Q: The target is a nuclear transport factor 2 family protein from Lentzea: MYGMSYDEVMQWFAKWDELAVKGEVEQMADMALFPINTVTDGSATSWDRERFLKEMGAQLGGGGEVKMESVRTPHFINDNLVFVITDGTINGYTVRYGDLLVKVGDEWKFQTMVQGGWA

The starting binder is a nanobody: EVQLLESGGGEVQPGGSLRLSCAASGFTSSISLMSWYRQAPGKQREWVSVINDNGDPKYAESVKGRFTISRDNAKNTLYLQMSSLRAEDTAVYYCAKLVPPPFLNPNAPKLYWGQGTLVTVKP

Where do they meet?

A: With each chain numbered sequentially, the binder's CDR3 reaches into a pocket lined by target W16, I36, W47, F52 and M113, then runs along the strand from G64 to S70. CDR1 and CDR2 sit near target Y93, Q115 and W118. All structures and outcomes here come from computation, not from measurement.

Q: The first candidate changes CDR3: L to R at position 98, P to G at 106 and K to D at 110. L98 touches target V66, I90 and W118, P106 meets target T86 and Y97, and K110 forms a salt bridge with target E65. Would this impair recognition?

A: Yes, predicted recognition is severely impaired, and no reliable pose emerges. Plausibly, arginine brings charge into a hydrophobic patch while aspartate repels target E65. The starting design remains the baseline.

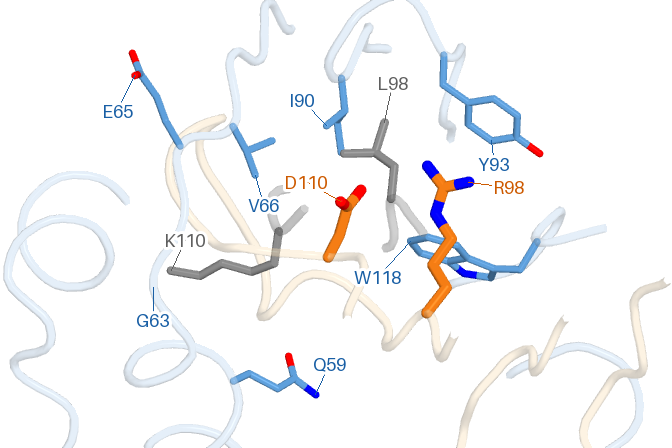
Binder replacements K110D and L98R near target E65, V66 and I90, with old side chains gray, new ones orange and target residues blue. Each close-up shows one of several predicted models, with close polar atoms joined by dashes; a bond that most other predictions lack is treated as absent in the text.

Q: Binder N107 hydrogen bonds to target M68 and S70, while L111 pairs with the backbone of target G64 and touches V66. What do N to Q at 107 and L to M at 111 do to the strength of the complex?

A: Nothing notable is predicted, so neither is kept. Bonds to target S70 and G64 survive, while these residues lose M68 and V66. New contacts from neighboring residues may compensate.

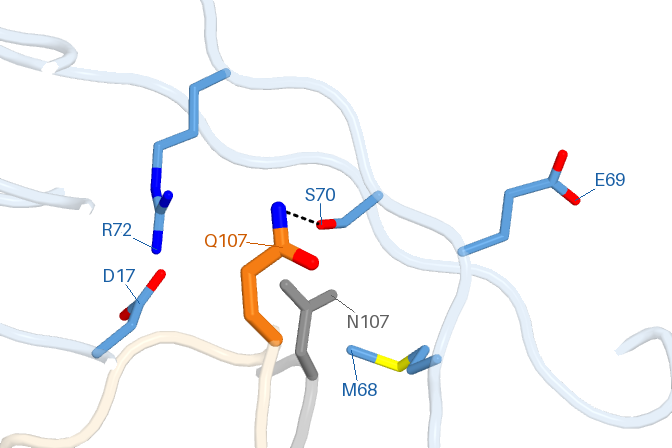
Binder replacement N107Q near target M68, S70 and R72.

Q: Binder N54 in CDR2 grazes target W118, and Y112 in CDR3 lies against target G62 and G63. Do N to D at 54 and Y to F at 112 weaken or strengthen binding?

A: Neither; predicted binding is steady, and the baseline stays. Aspartate remains peripheral and phenylalanine covers the same glycines, suggesting that the tyrosine hydroxyl adds little.

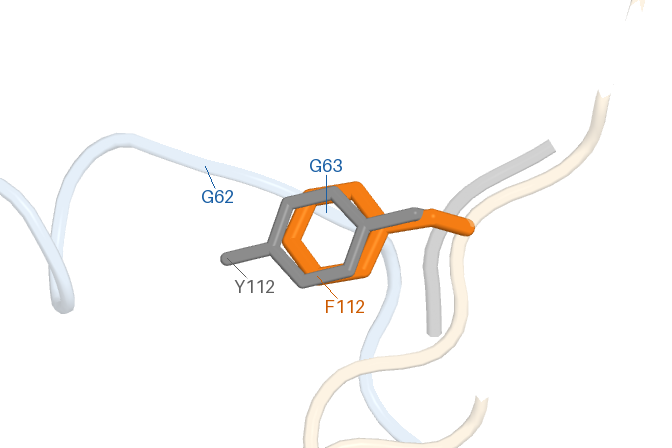
Binder replacement Y112F beside target G62 and G63.

Q: In CDR2, V50 rests on target Y93, while D56 has no lasting contact. Is binding enhanced by V to F at 50 with D to W at 56?

A: No, it is predicted to diminish, and both are discarded. The larger rings may crowd the surface around target Y93, though there is no dependable pose to confirm that.

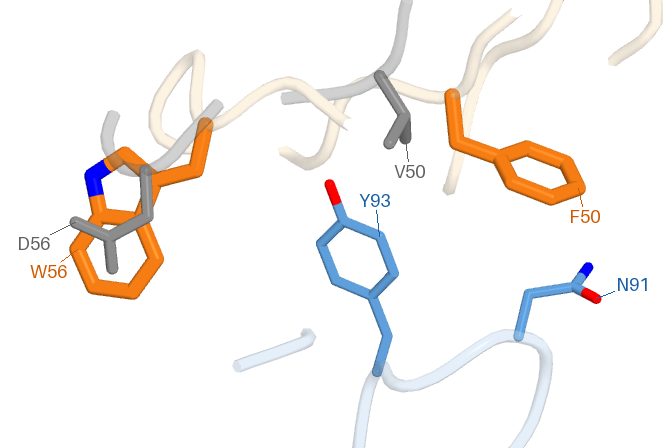
Binder replacements V50F and D56W near target N91 and Y93.

Q: I'm tempted to drop I to P at 31 with N to S at 105. In CDR1, I31 touches target Q115 and G117; in CDR3, N105 touches target D17 and bonds to R72. Would I miss a better binder?

A: No, it is expected to bind about the same, so the baseline stands. Proline adds target T40 and G116, but serine hardly reaches the old partners, and binder D53 loses its bond to target W118. Gains and losses may cancel.

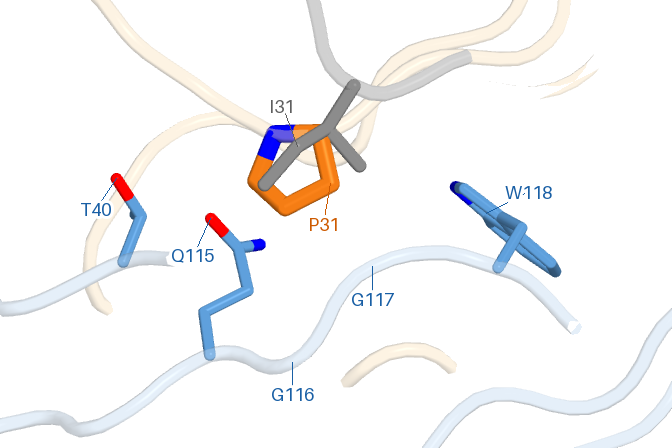
Binder replacement I31P near target T40, Q115, G116 and G117.

Q: Next come N to T at 54, L to M at 104 and N to D at 107. N54 skims target W118, L104 in CDR3 contacts target A20, M56 and L60, and N107 bonds to target M68 and S70. Recognition would suffer, true?

A: Not true; modelled recognition holds steady, and nothing is carried forward. Threonine makes no stable contact, methionine only brushes target W16 and Y97, and aspartate keeps just the backbone bond to M68. The original side chains seem dispensable in this setting.

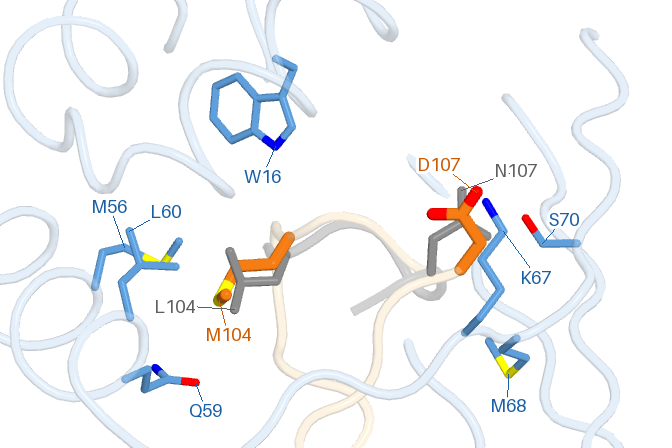
Binder replacements L104M and N107D near target M56, L60, M68 and S70.

Q: Binder F103 sits in the pocket among target I36, W47, F52 and M113. N107 bonds to target M68 and S70, and P109 lies on target V66 and M68. What do F to Y at 103, N to V at 107 and P to V at 109 do to the complex?

A: They weaken it in the prediction and are set aside. The pose is uncertain, but burying a hydroxyl in a hydrophobic pocket could be costly, and valine's side chain cannot hydrogen bond to target S70.

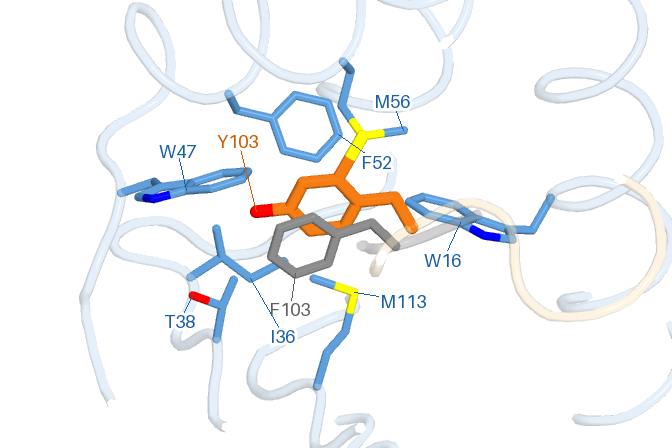
Binder replacement F103Y among target W16, I36, W47 and F52.

Q: Binder V50 and N52 both touch target Y93, and N52 also meets target W118. Do V to I at 50 and N to H at 52 weaken or strengthen binding?

A: They weaken predicted binding and leave the pose unresolved, so the baseline holds. Both candidates that enlarge position 50 fare worse, suggesting limited room, although neither changes it alone.

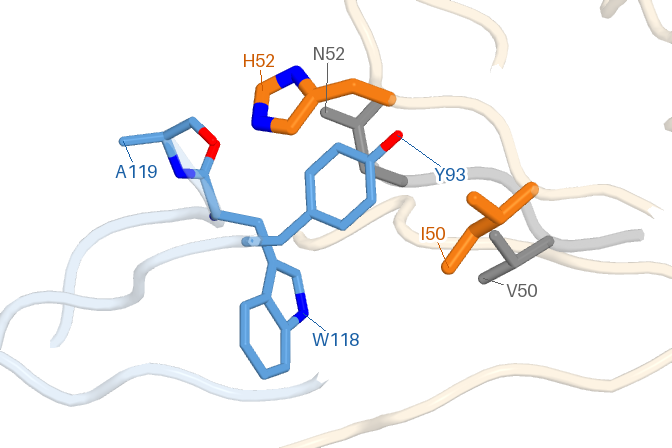
Binder replacements N52H and V50I near target Y93 and W118.

Q: Binder D53 in CDR2 bonds to the backbone of target W118, F103 occupies the pocket, and Y112 covers target G62 and G63. Is binding enhanced by D to V at 53, F to H at 103 and Y to S at 112?

A: No, computed binding is diminished, and the candidate is dropped. No trustworthy pose results. A lost hydrogen bond, a polar ring in the pocket and less cover for the glycines are all possible causes.

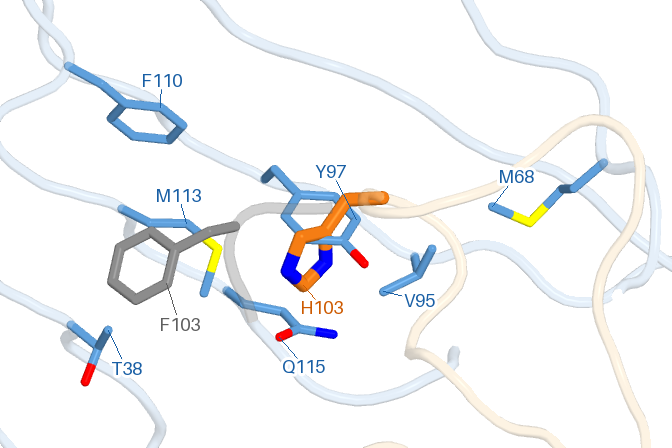
Binder replacement F103H, laid onto the earlier design's pose, near target T38, Y97, F110 and M113.

Q: In CDR3, P102 touches target Q59 and M113, while A108 scarcely reaches target V66. If I skip P to L at 102 with A to L at 108, do I miss a better binder?

A: Yes, keep it; it is predicted to bind better and becomes the baseline. L102 contacts target W47 and M113 and makes a backbone hydrogen bond with Q59, while L108 rests against target K67. Either leucine may help by covering more surface.

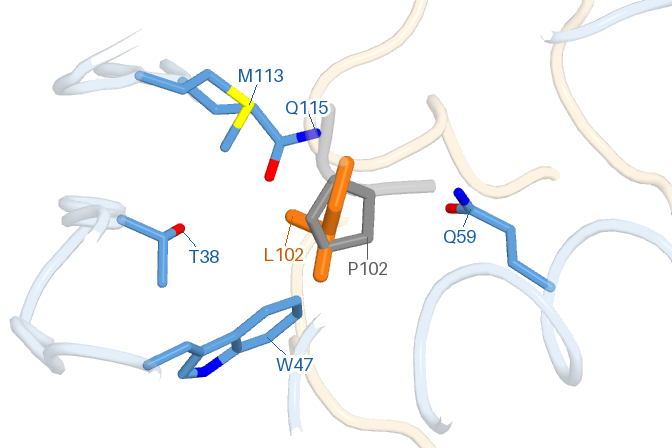
Binder replacement P102L near target W47, Q59 and M113.

Q: Now take N to L at 54, P to F at 100 and P to H at 106. N54 grazes target W118, P100 in CDR3 touches target V95, Y97 and W118, and P106 meets target T86 and Y97. Is it true that recognition would be impaired?

A: No, predicted recognition improves, and all three join the baseline. L54 settles on target W118, F100 contacts target M68, I90, Y97 and W118, and H106 hydrogen bonds to target R72. Fuller hydrophobic packing probably helps, though the credit cannot be divided.

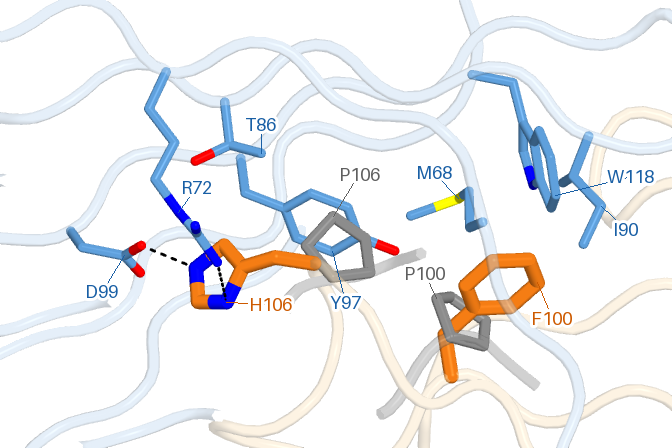
Binder replacements P100F and P106H near target M68, R72, I90 and W118.

Q: In CDR1, S30 brushes target Q115, and L33 contacts target N91, Y93 and W118. Binder N107 now bonds to target D17 and S70. How do S to Q at 30, L to Y at 33 and N to R at 107 affect the complex?

A: They greatly weaken the modelled complex, so none is kept. Q30 bonds to target Q59, but R107 loses the hydrogen bonds. Y33 trades target N91 for V95, and binder I31 and L54 come away from target W118. Added bulk may disturb the fit in either region.

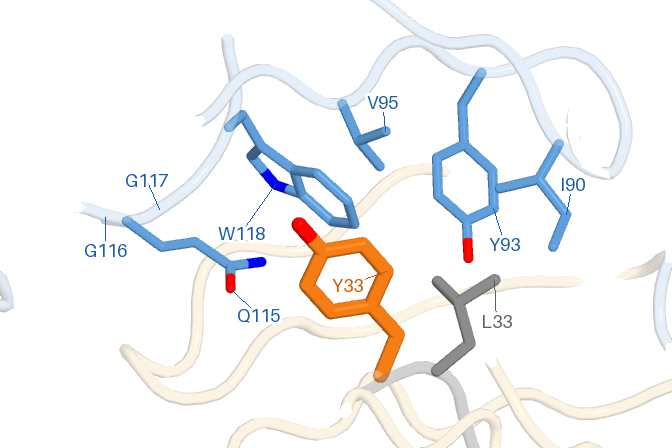
Binder replacement L33Y near target Y93, V95 and W118.

Q: Binder I31 touches target V95, Q115 and W118, K58 in CDR2 lies on target G92 and Y93, and H106 bonds to target R72. Do I to F at 31, K to F at 58 and H to L at 106 weaken or strengthen binding?

A: They weaken it sharply in the prediction, leaving the baseline unchanged. F31 still reaches target Q115 and W118, F58 keeps only target Y93, and L106 exchanges target R72 for M68, V95 and Y97. Some hydrogen bonds disappear, but the contacts do not readily explain so large a drop.

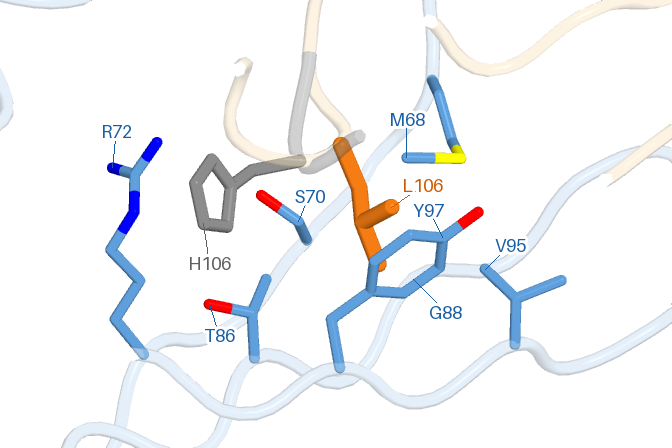
Binder replacement H106L near target M68, R72, T86 and Y97.

Q: Binder N105 now rests on target Y97, and H106 engages target R72 and T86. Is binding enhanced by N to S at 105 with H to S at 106?

A: No, predicted binding is essentially unaltered, and the baseline stays. S105 hydrogen bonds to target D99 and S106 to target S70, perhaps making up for the lost bond to R72.

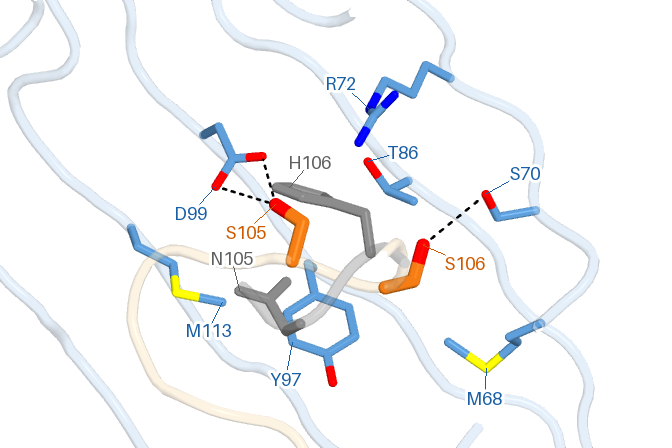
Binder replacements H106S and N105S near target S70, R72, Y97 and D99.

Q: I'm inclined to omit F to G at 103, N to S at 105 and P to L at 109. F103 fills the pocket, N105 touches target Y97, and P109 lies on target V66 and M68. Would I miss a better binder?

A: Yes, it is predicted to bind better and becomes the baseline. G103 makes only faint contact, but S105 bonds to target W16 and D99, and L109 adds target I90 while keeping its backbone bond to V66. Glycine may let the loop resettle, since binder L104 now lies against target W16, M28, F52 and M56.

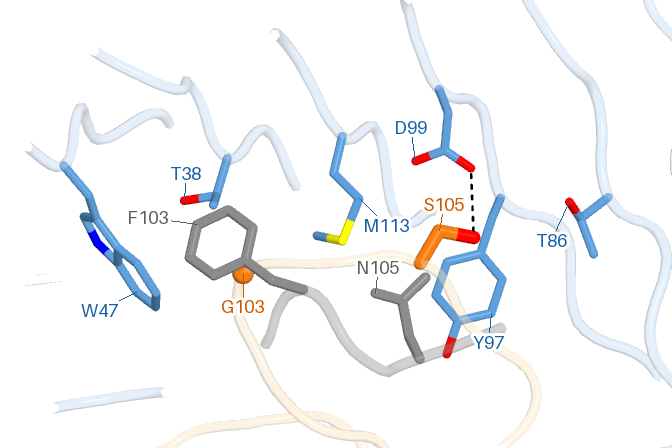
Binder replacements F103G and N105S, with the old binder laid onto the new pose, near target W47, Y97, D99 and M113.

Q: Which design is best overall?

A: This latest baseline, predicted to bind far better than the start, with a confidently modelled interface. It carries L54, F100, L102, G103, S105, H106, L108 and L109: EVQLLESGGGEVQPGGSLRLSCAASGFTSSISLMSWYRQAPGKQREWVSVINDLGDPKYAESVKGRFTISRDNAKNTLYLQMSSLRAEDTAVYYCAKLVFPLGLSHNLLKLYWGQGTLVTVKP

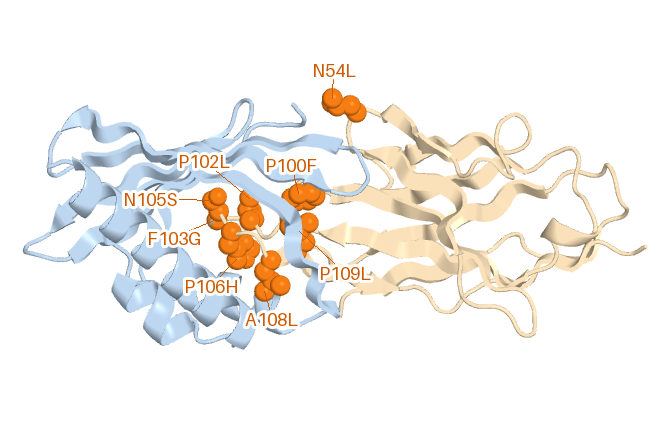
The whole final complex, with the target pale blue, the binder pale orange and side chains that differ from the start as orange spheres.

Q: So what does this target want from a binder?

A: The predictions favor a CDR3 with hydrophobic side chains at 98, 100 and 109 around target I90, and leucines at 102, 104 and 108. Backbone bonds from binder 107, 109 and 111 hold the target's strand, while small polar side chains at 105 and 107 reach target D99 and S70. Modestly sized residues at binder 31, 33, 50, 52 and 54 surround target Y93 and W118.

They disfavor candidates with aromatic bulk at binder 31, 33 or 50, arginine at 98 or 107, a negative charge at 110, or a polar ring at 103, where phenylalanine and glycine can each be accommodated. Because the replacements come in groups, each preference is an inference.